# Editing a minibinder against a nitrite reductase small subunit

The target was the NAD(P)H-dependent nitrite reductase small subunit from Pseudomonadota.

Target sequence: MDEAWIKVCDVSKLKPDTVFAAETGDRMIAIFLVEDRYFATENVCPHAYALLSDGWLGGKEIECPLHGARFDIETGALIEGPAECGLKTYPVRVEGEDVQCLIPN

Starting binder sequence: SQYYYEFLLGFTLDELQEAYRRKEAYIDQMRNGPLSPLVARLAPLIIKQTKEDRAMVALVIEIKRAAQ

All structures and binding effects were computed rather than measured.

## Trial 1: R22H and V39S

All told, the R22H/V39S variant was predicted to bind more weakly than the starting design, which remained the incumbent. In the binder, Arg22 on helix 2 had rested against target Trp56, and Val39 on helix 3 against target Leu51. The variant could not be placed reliably. Both replacements may have reduced packing, but their effects could not be separated.

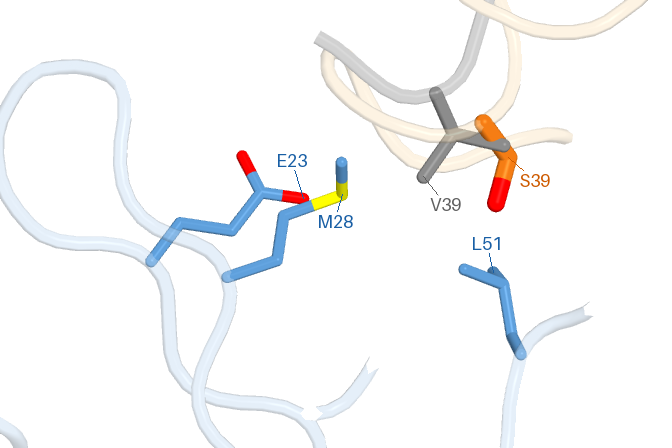
V39S overlaid on the incumbent's pose, with the old side chain gray, the new one orange, and target Glu23, Met28 and Leu51 blue. The close-ups each come from a single predicted structure, whose polar contacts are dashed; the text follows the consensus of the predictions, so the two can differ.

## Trial 2: L38I

Introduced into this binder, L38I was a predicted setback for binding. Binder Leu38, on helix 3, had lain against target Glu23, Asp26 and Met28. Isoleucine is similarly hydrophobic but branches closer to the backbone, which might have spoiled the fit or strained the helix. No dependable pose was available to check either idea.

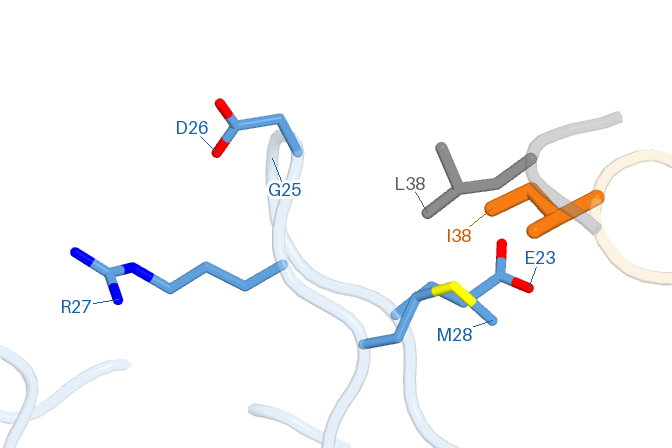
L38I beside target Glu23, Asp26 and Met28.

## Trial 3: L38M

With L38M, the binder was predicted to be on par with the incumbent, so leucine stayed. Methionine preserved the contacts with target Glu23, Asp26 and Met28, while binder Gln49 gained one with target Ala48. A flexible nonpolar chain apparently served this patch as well as leucine did.

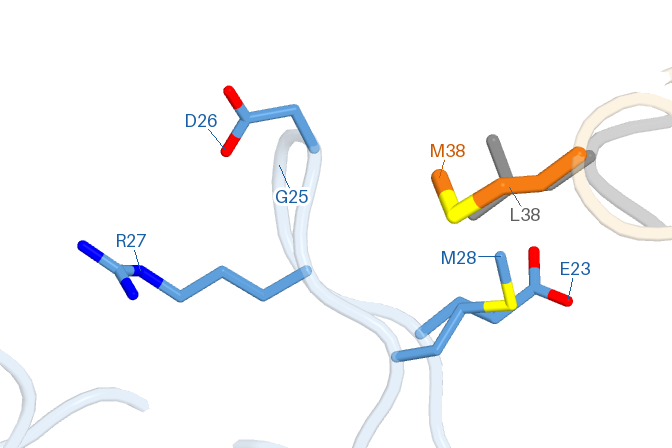
L38M with target Glu23, Asp26 and Met28.

## Trial 4: Y26L and S36Y

For binding to the target, Y26L with S36Y was computed to be unfavorable. Binder Tyr26, on helix 2, had packed against target Ala50, Asp54 and Pro65 and hydrogen-bonded to Asp54 and the Leu51 backbone. Ser36, in a binder loop, had hydrogen-bonded to target Glu23. Leucine lacks tyrosine's hydroxyl, and a bulky ring may have crowded the loop, but the pose was uncertain and neither edit was isolated.

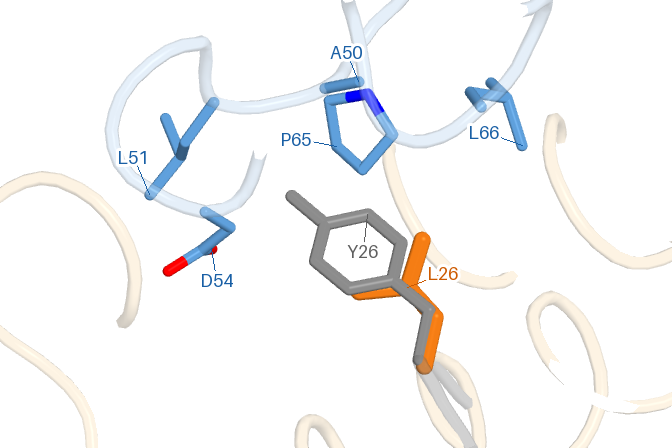
Y26L overlaid on the incumbent's pose, near target Leu51, Asp54 and Pro65.

## Trial 5: I46T

Given I46T, the variant was expected to equal the incumbent in binding, and it was not kept. Like isoleucine, threonine on helix 3 touched target Tyr49, and it added a hydrogen bond to that residue's backbone. Binder Tyr26 also reached target Leu66. However, binder Leu42 and Asp53 lost their packing against target Met28 and Leu66, respectively, perhaps cancelling the gains.

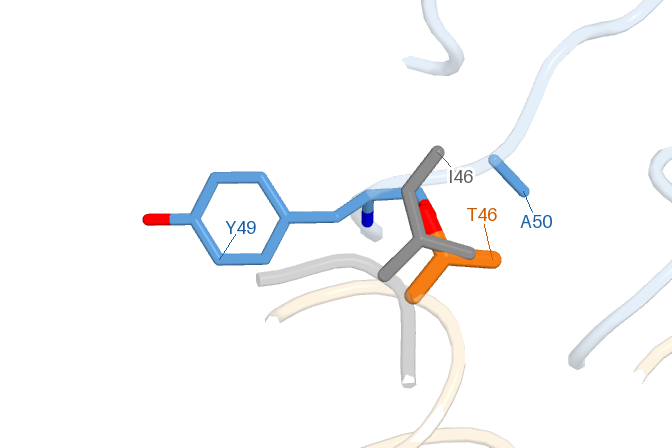
I46T beside target Tyr49 and Ala50.

## Trial 6: Y3F

Following Y3F, the binder was predicted to hold the target as tightly as the incumbent, which was retained. Removing the hydroxyl from this helix 1 residue cost a hydrogen bond to the target's Gly81 backbone. The ring still met target Pro82 and now reached Ala83 and Glu84, suggesting that the bond was dispensable or that packing compensated.

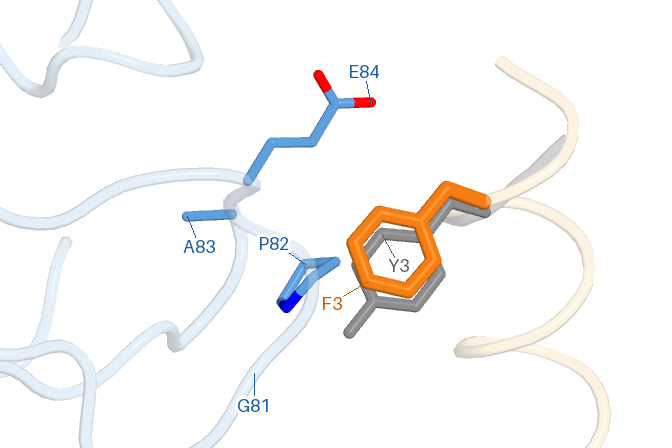
Y3F with target Gly81, Pro82, Ala83 and Glu84.

## Trial 7: Y26R

Overall, the Y26R variant bound more weakly in the prediction. Arginine might seem a natural partner for target Asp54, but binder Tyr26 already hydrogen-bonded there while packing against target Ala50 and Pro65. A flexible charged chain probably could not do both jobs, although its placement remained unresolved.

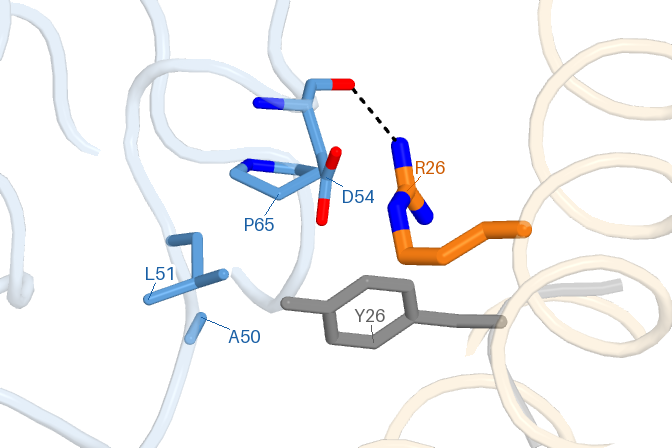
Y26R among target Ala50, Leu51, Asp54 and Pro65.

## Trial 8: Q49D

Introduced into the binder, Q49D was a predicted improvement for binding, and this variant became the incumbent. Binder Gln49, on helix 3, had only grazed target Ala48, Tyr49 and Leu66. Aspartate packed against target Tyr49 and hydrogen-bonded to its backbone. The shorter side chain plausibly held an acceptor at the right distance, with less flexibility to lose on binding.

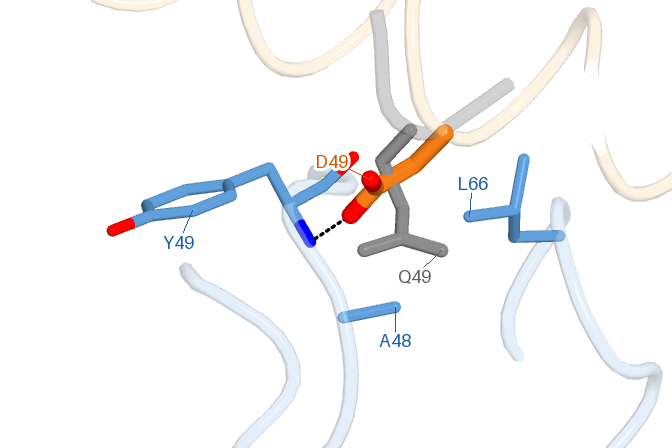
Q49D near target Ala48, Tyr49 and Leu66.

## Trial 9: L45K

L45K gave what was expected to be a poorer binder than the incumbent. Leucine and lysine at this helix 3 position both leaned on target Tyr49, so the contacts did not explain the result. Leucine may simply have offered the aromatic ring a better nonpolar surface.

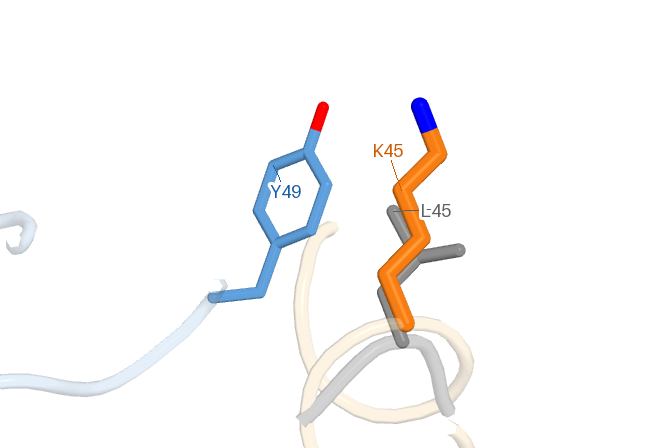
L45K beside target Tyr49.

## Trial 10: D53A

The computed effect of D53A on binding was strongly favorable, and it joined Q49D in the incumbent. Binder Asp53, on helix 3, had contacted target Leu66 and His67, hydrogen-bonding to the latter, whereas alanine hardly reached either. Elsewhere, binder Lys23 gained packing against target Leu66 and a hydrogen bond to the Pro65 backbone, and binder Phe7 shifted from target Gly81 and Pro82 to Gly68.

Stripping water from a carboxylate beside a leucine may have cost more than its hydrogen bond repaid. Alanine also favors helices and may have let its neighbors settle better.

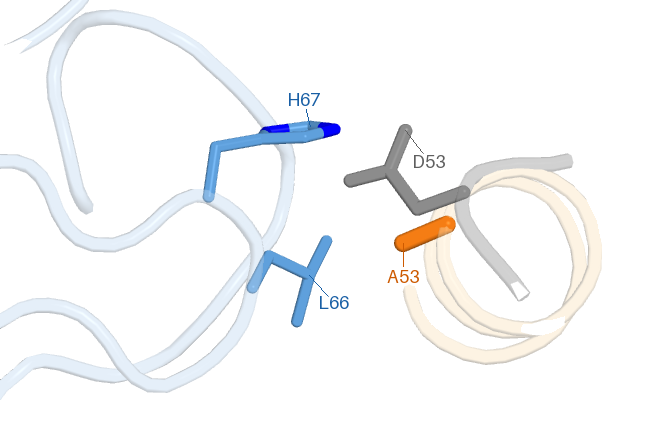
D53A next to target Leu66 and His67.

## Trial 11: F7N and Y26R

Given F7N and Y26R, the variant was expected to fall far short of the incumbent in binding. Binder Phe7, on helix 1, had touched target Gly68, while binder Tyr26 had spanned the patch around target Asp54 and Pro65. No reliable pose emerged without the two rings. Y26R had already hurt an earlier incumbent, but the share due to F7N was unknown.

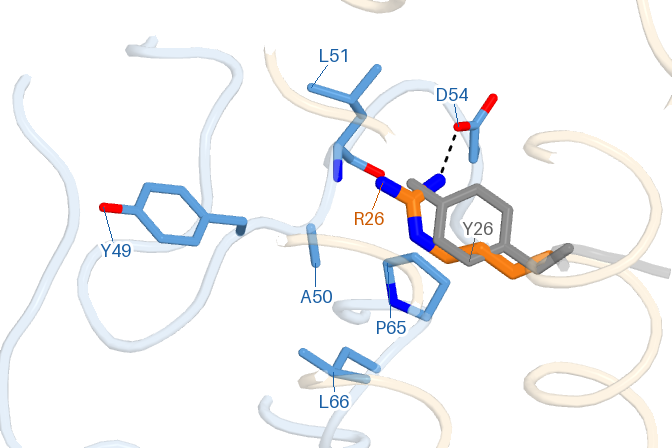
Y26R with target Leu51, Asp54, Pro65 and Leu66.

## Trial 12: T50R

Following T50R, the binder was predicted to bind far less tightly. Binder Thr50, on helix 3, had sat against target Leu66. A long, charged arginine was probably hard to accommodate beside that nonpolar side chain, though the modelled complex was too uncertain to show a clash.

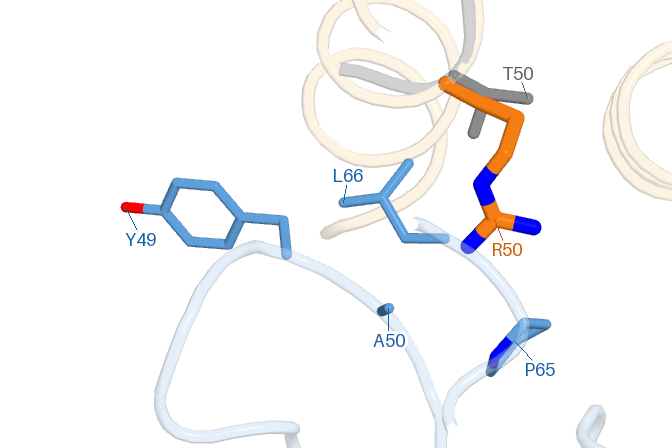
T50R near target Tyr49, Ala50, Pro65 and Leu66.

## Trial 13: L38E

All told, the L38E variant had weaker predicted binding. Glutamate kept contact with target Glu23 and Met28 but lost Asp26. Binder Lys23 also stopped packing against target Leu66, although binder Phe7 regained target Gly81 and Pro82. Repulsion from the target's acidic Glu23 and Asp26 was a plausible cause.

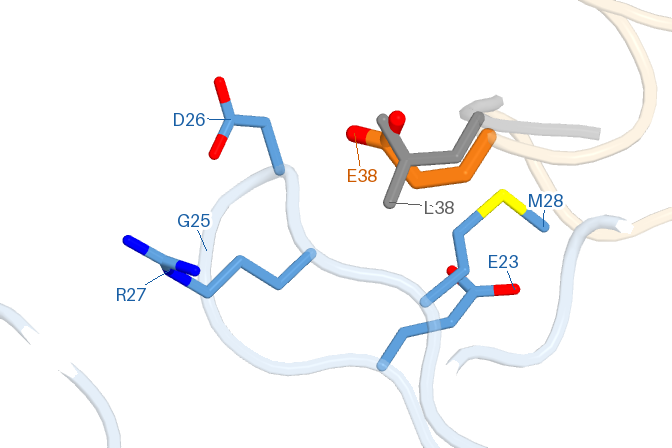
L38E beside target Glu23, Asp26 and Met28.

## Trial 14: I46V and D49I

Introduced together, I46V and D49I were a large setback for modelled binding. Binder Ile46 and Asp49 had both pressed against target Tyr49. Valine offers less reach, and an isoleucine side chain cannot reproduce aspartate's hydrogen bond to the target backbone. Either loss could have mattered, and the variant's position on the target was unclear.

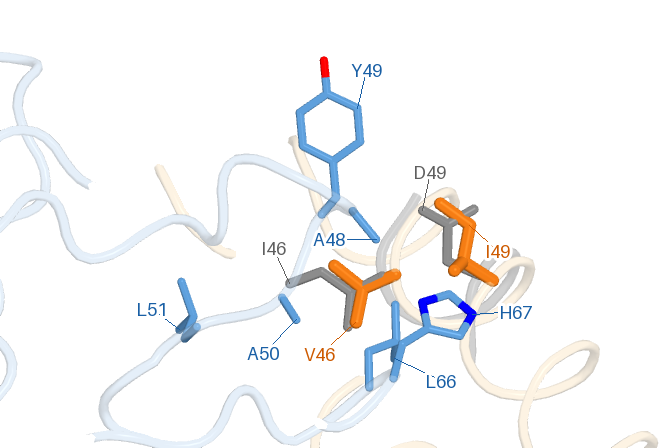
D49I and I46V around target Ala48, Tyr49 and Leu66.

## Trial 15: Y4S

With Y4S, the design was predicted to be a far poorer binder than the incumbent. Binder Tyr4, on helix 1, had packed against target His67 and hydrogen-bonded to the Leu66 backbone. Serine retains a hydroxyl but was presumably too short for either role; the variant yielded no trustworthy pose.

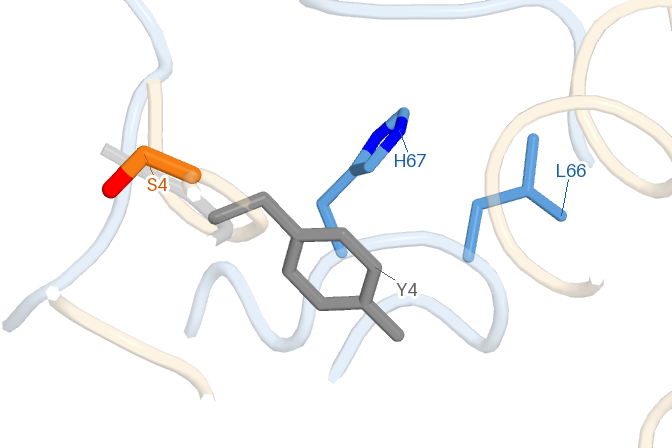
Y4S overlaid on the incumbent's pose, beside target Leu66 and His67.

## Trial 16: Y26R and L45K

For binding to the target, Y26R with L45K was computed to be strongly unfavorable. Binder Arg26 touched only target Pro65, giving up tyrosine's other packing and its hydrogen bonds. Binder Gln29 also lost its hydrogen bond to target Asp54. Binder Lys45 still met target Tyr49, and binder Ala53 gained contact with target Leu66. Each edit had hurt alone in earlier designs, so both probably contributed.

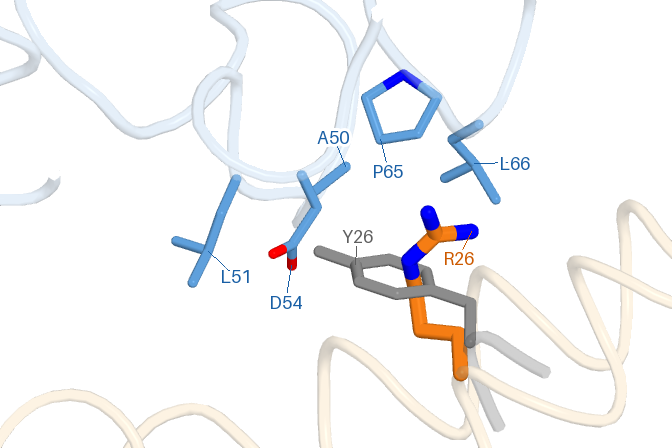
Y26R among target Ala50, Leu51, Asp54 and Pro65.

## Trial 17: Y3L and R22L

Given Y3L and R22L, the variant was expected to surpass the incumbent in binding, and both edits were carried forward. Binder Leu3 kept contact with target Pro82 but not Gly81, while binder Phe7 regained both. Binder Leu22 lay against target Trp56, as arginine had. Leucine may have suited that ring better, or the smaller residue at position 3 may have made room for Phe7. Neither edit could be credited alone.

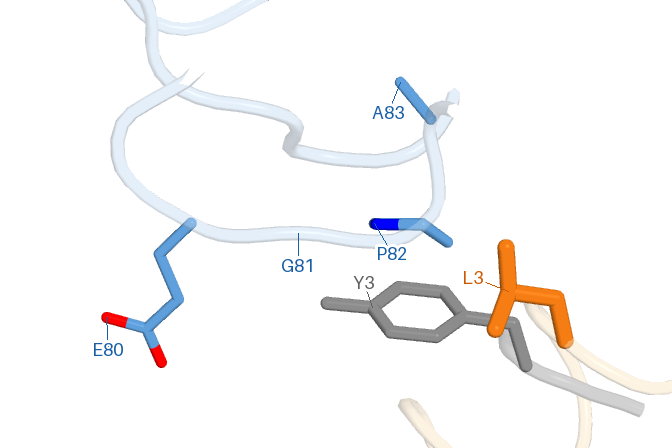
Y3L near target Gly81, Pro82 and Ala83.

## Trial 18: L38F

Following L38F, the binder was predicted to bind less tightly, and leucine was retained. Phenylalanine added target Arg27 to the existing contacts with Glu23, Asp26 and Met28. However, binder Leu42 lost target Met28, and binder Tyr4 lost its hydrogen bond to the target's Leu66 backbone. The larger ring may have gained local contact by displacing the rest of the binder.

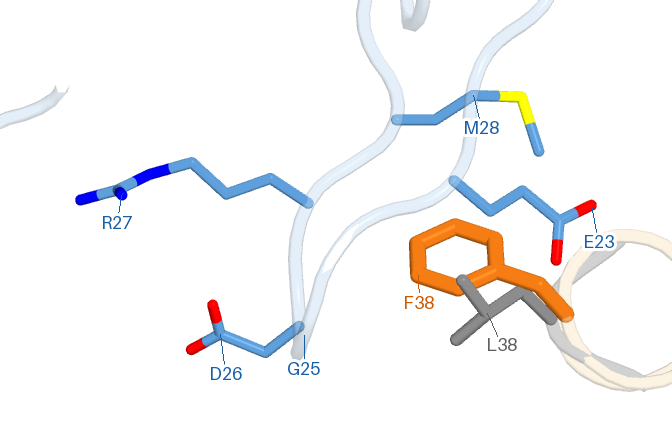
L38F with target Glu23, Asp26, Arg27 and Met28.

## The design with Y3L, R22L, Q49D and D53A

The best design overall came from trial 17. It had a confidently modelled interface and far better predicted binding than the starting design.

Final sequence: SQLYYEFLLGFTLDELQEAYRLKEAYIDQMRNGPLSPLVARLAPLIIKDTKEARAMVALVIEIKRAAQ

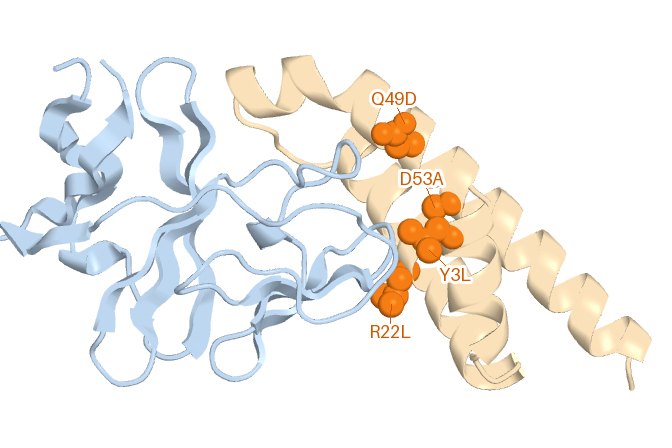
The whole final complex, with the target pale blue, the binder pale orange, and the side chains changed by Y3L, R22L, Q49D and D53A as orange spheres.

## What this target wants from a binder

The predictions favored tyrosines at binder positions 4 and 26, where packing and hydrogen bonding came together: Tyr4 at target Leu66 and His67, and Tyr26 around target Leu51, Asp54 and Pro65. Binder Lys23, Gln29 and Ser36 supplied further hydrogen bonds, though none was edited alone.

Along helix 3, they favored leucine or methionine at position 38, leucine at 45, isoleucine or threonine at 46, and an aspartate at 49 that could reach the target's Tyr49 backbone. Near target Leu66, they preferred the binder's small, uncharged Thr50 and Ala53. Leucines at binder positions 3 and 22, facing target Pro82 and Trp56, were favored as a pair.

The predictions argued against serine at binder position 4, arginine at 26 or 50, lysine at 45, aspartate at 53, and an acidic, aromatic or beta-branched residue at 38. Extra contacts did not guarantee better predicted binding, and the largest gain came from replacing a charged, hydrogen-bonding side chain with alanine.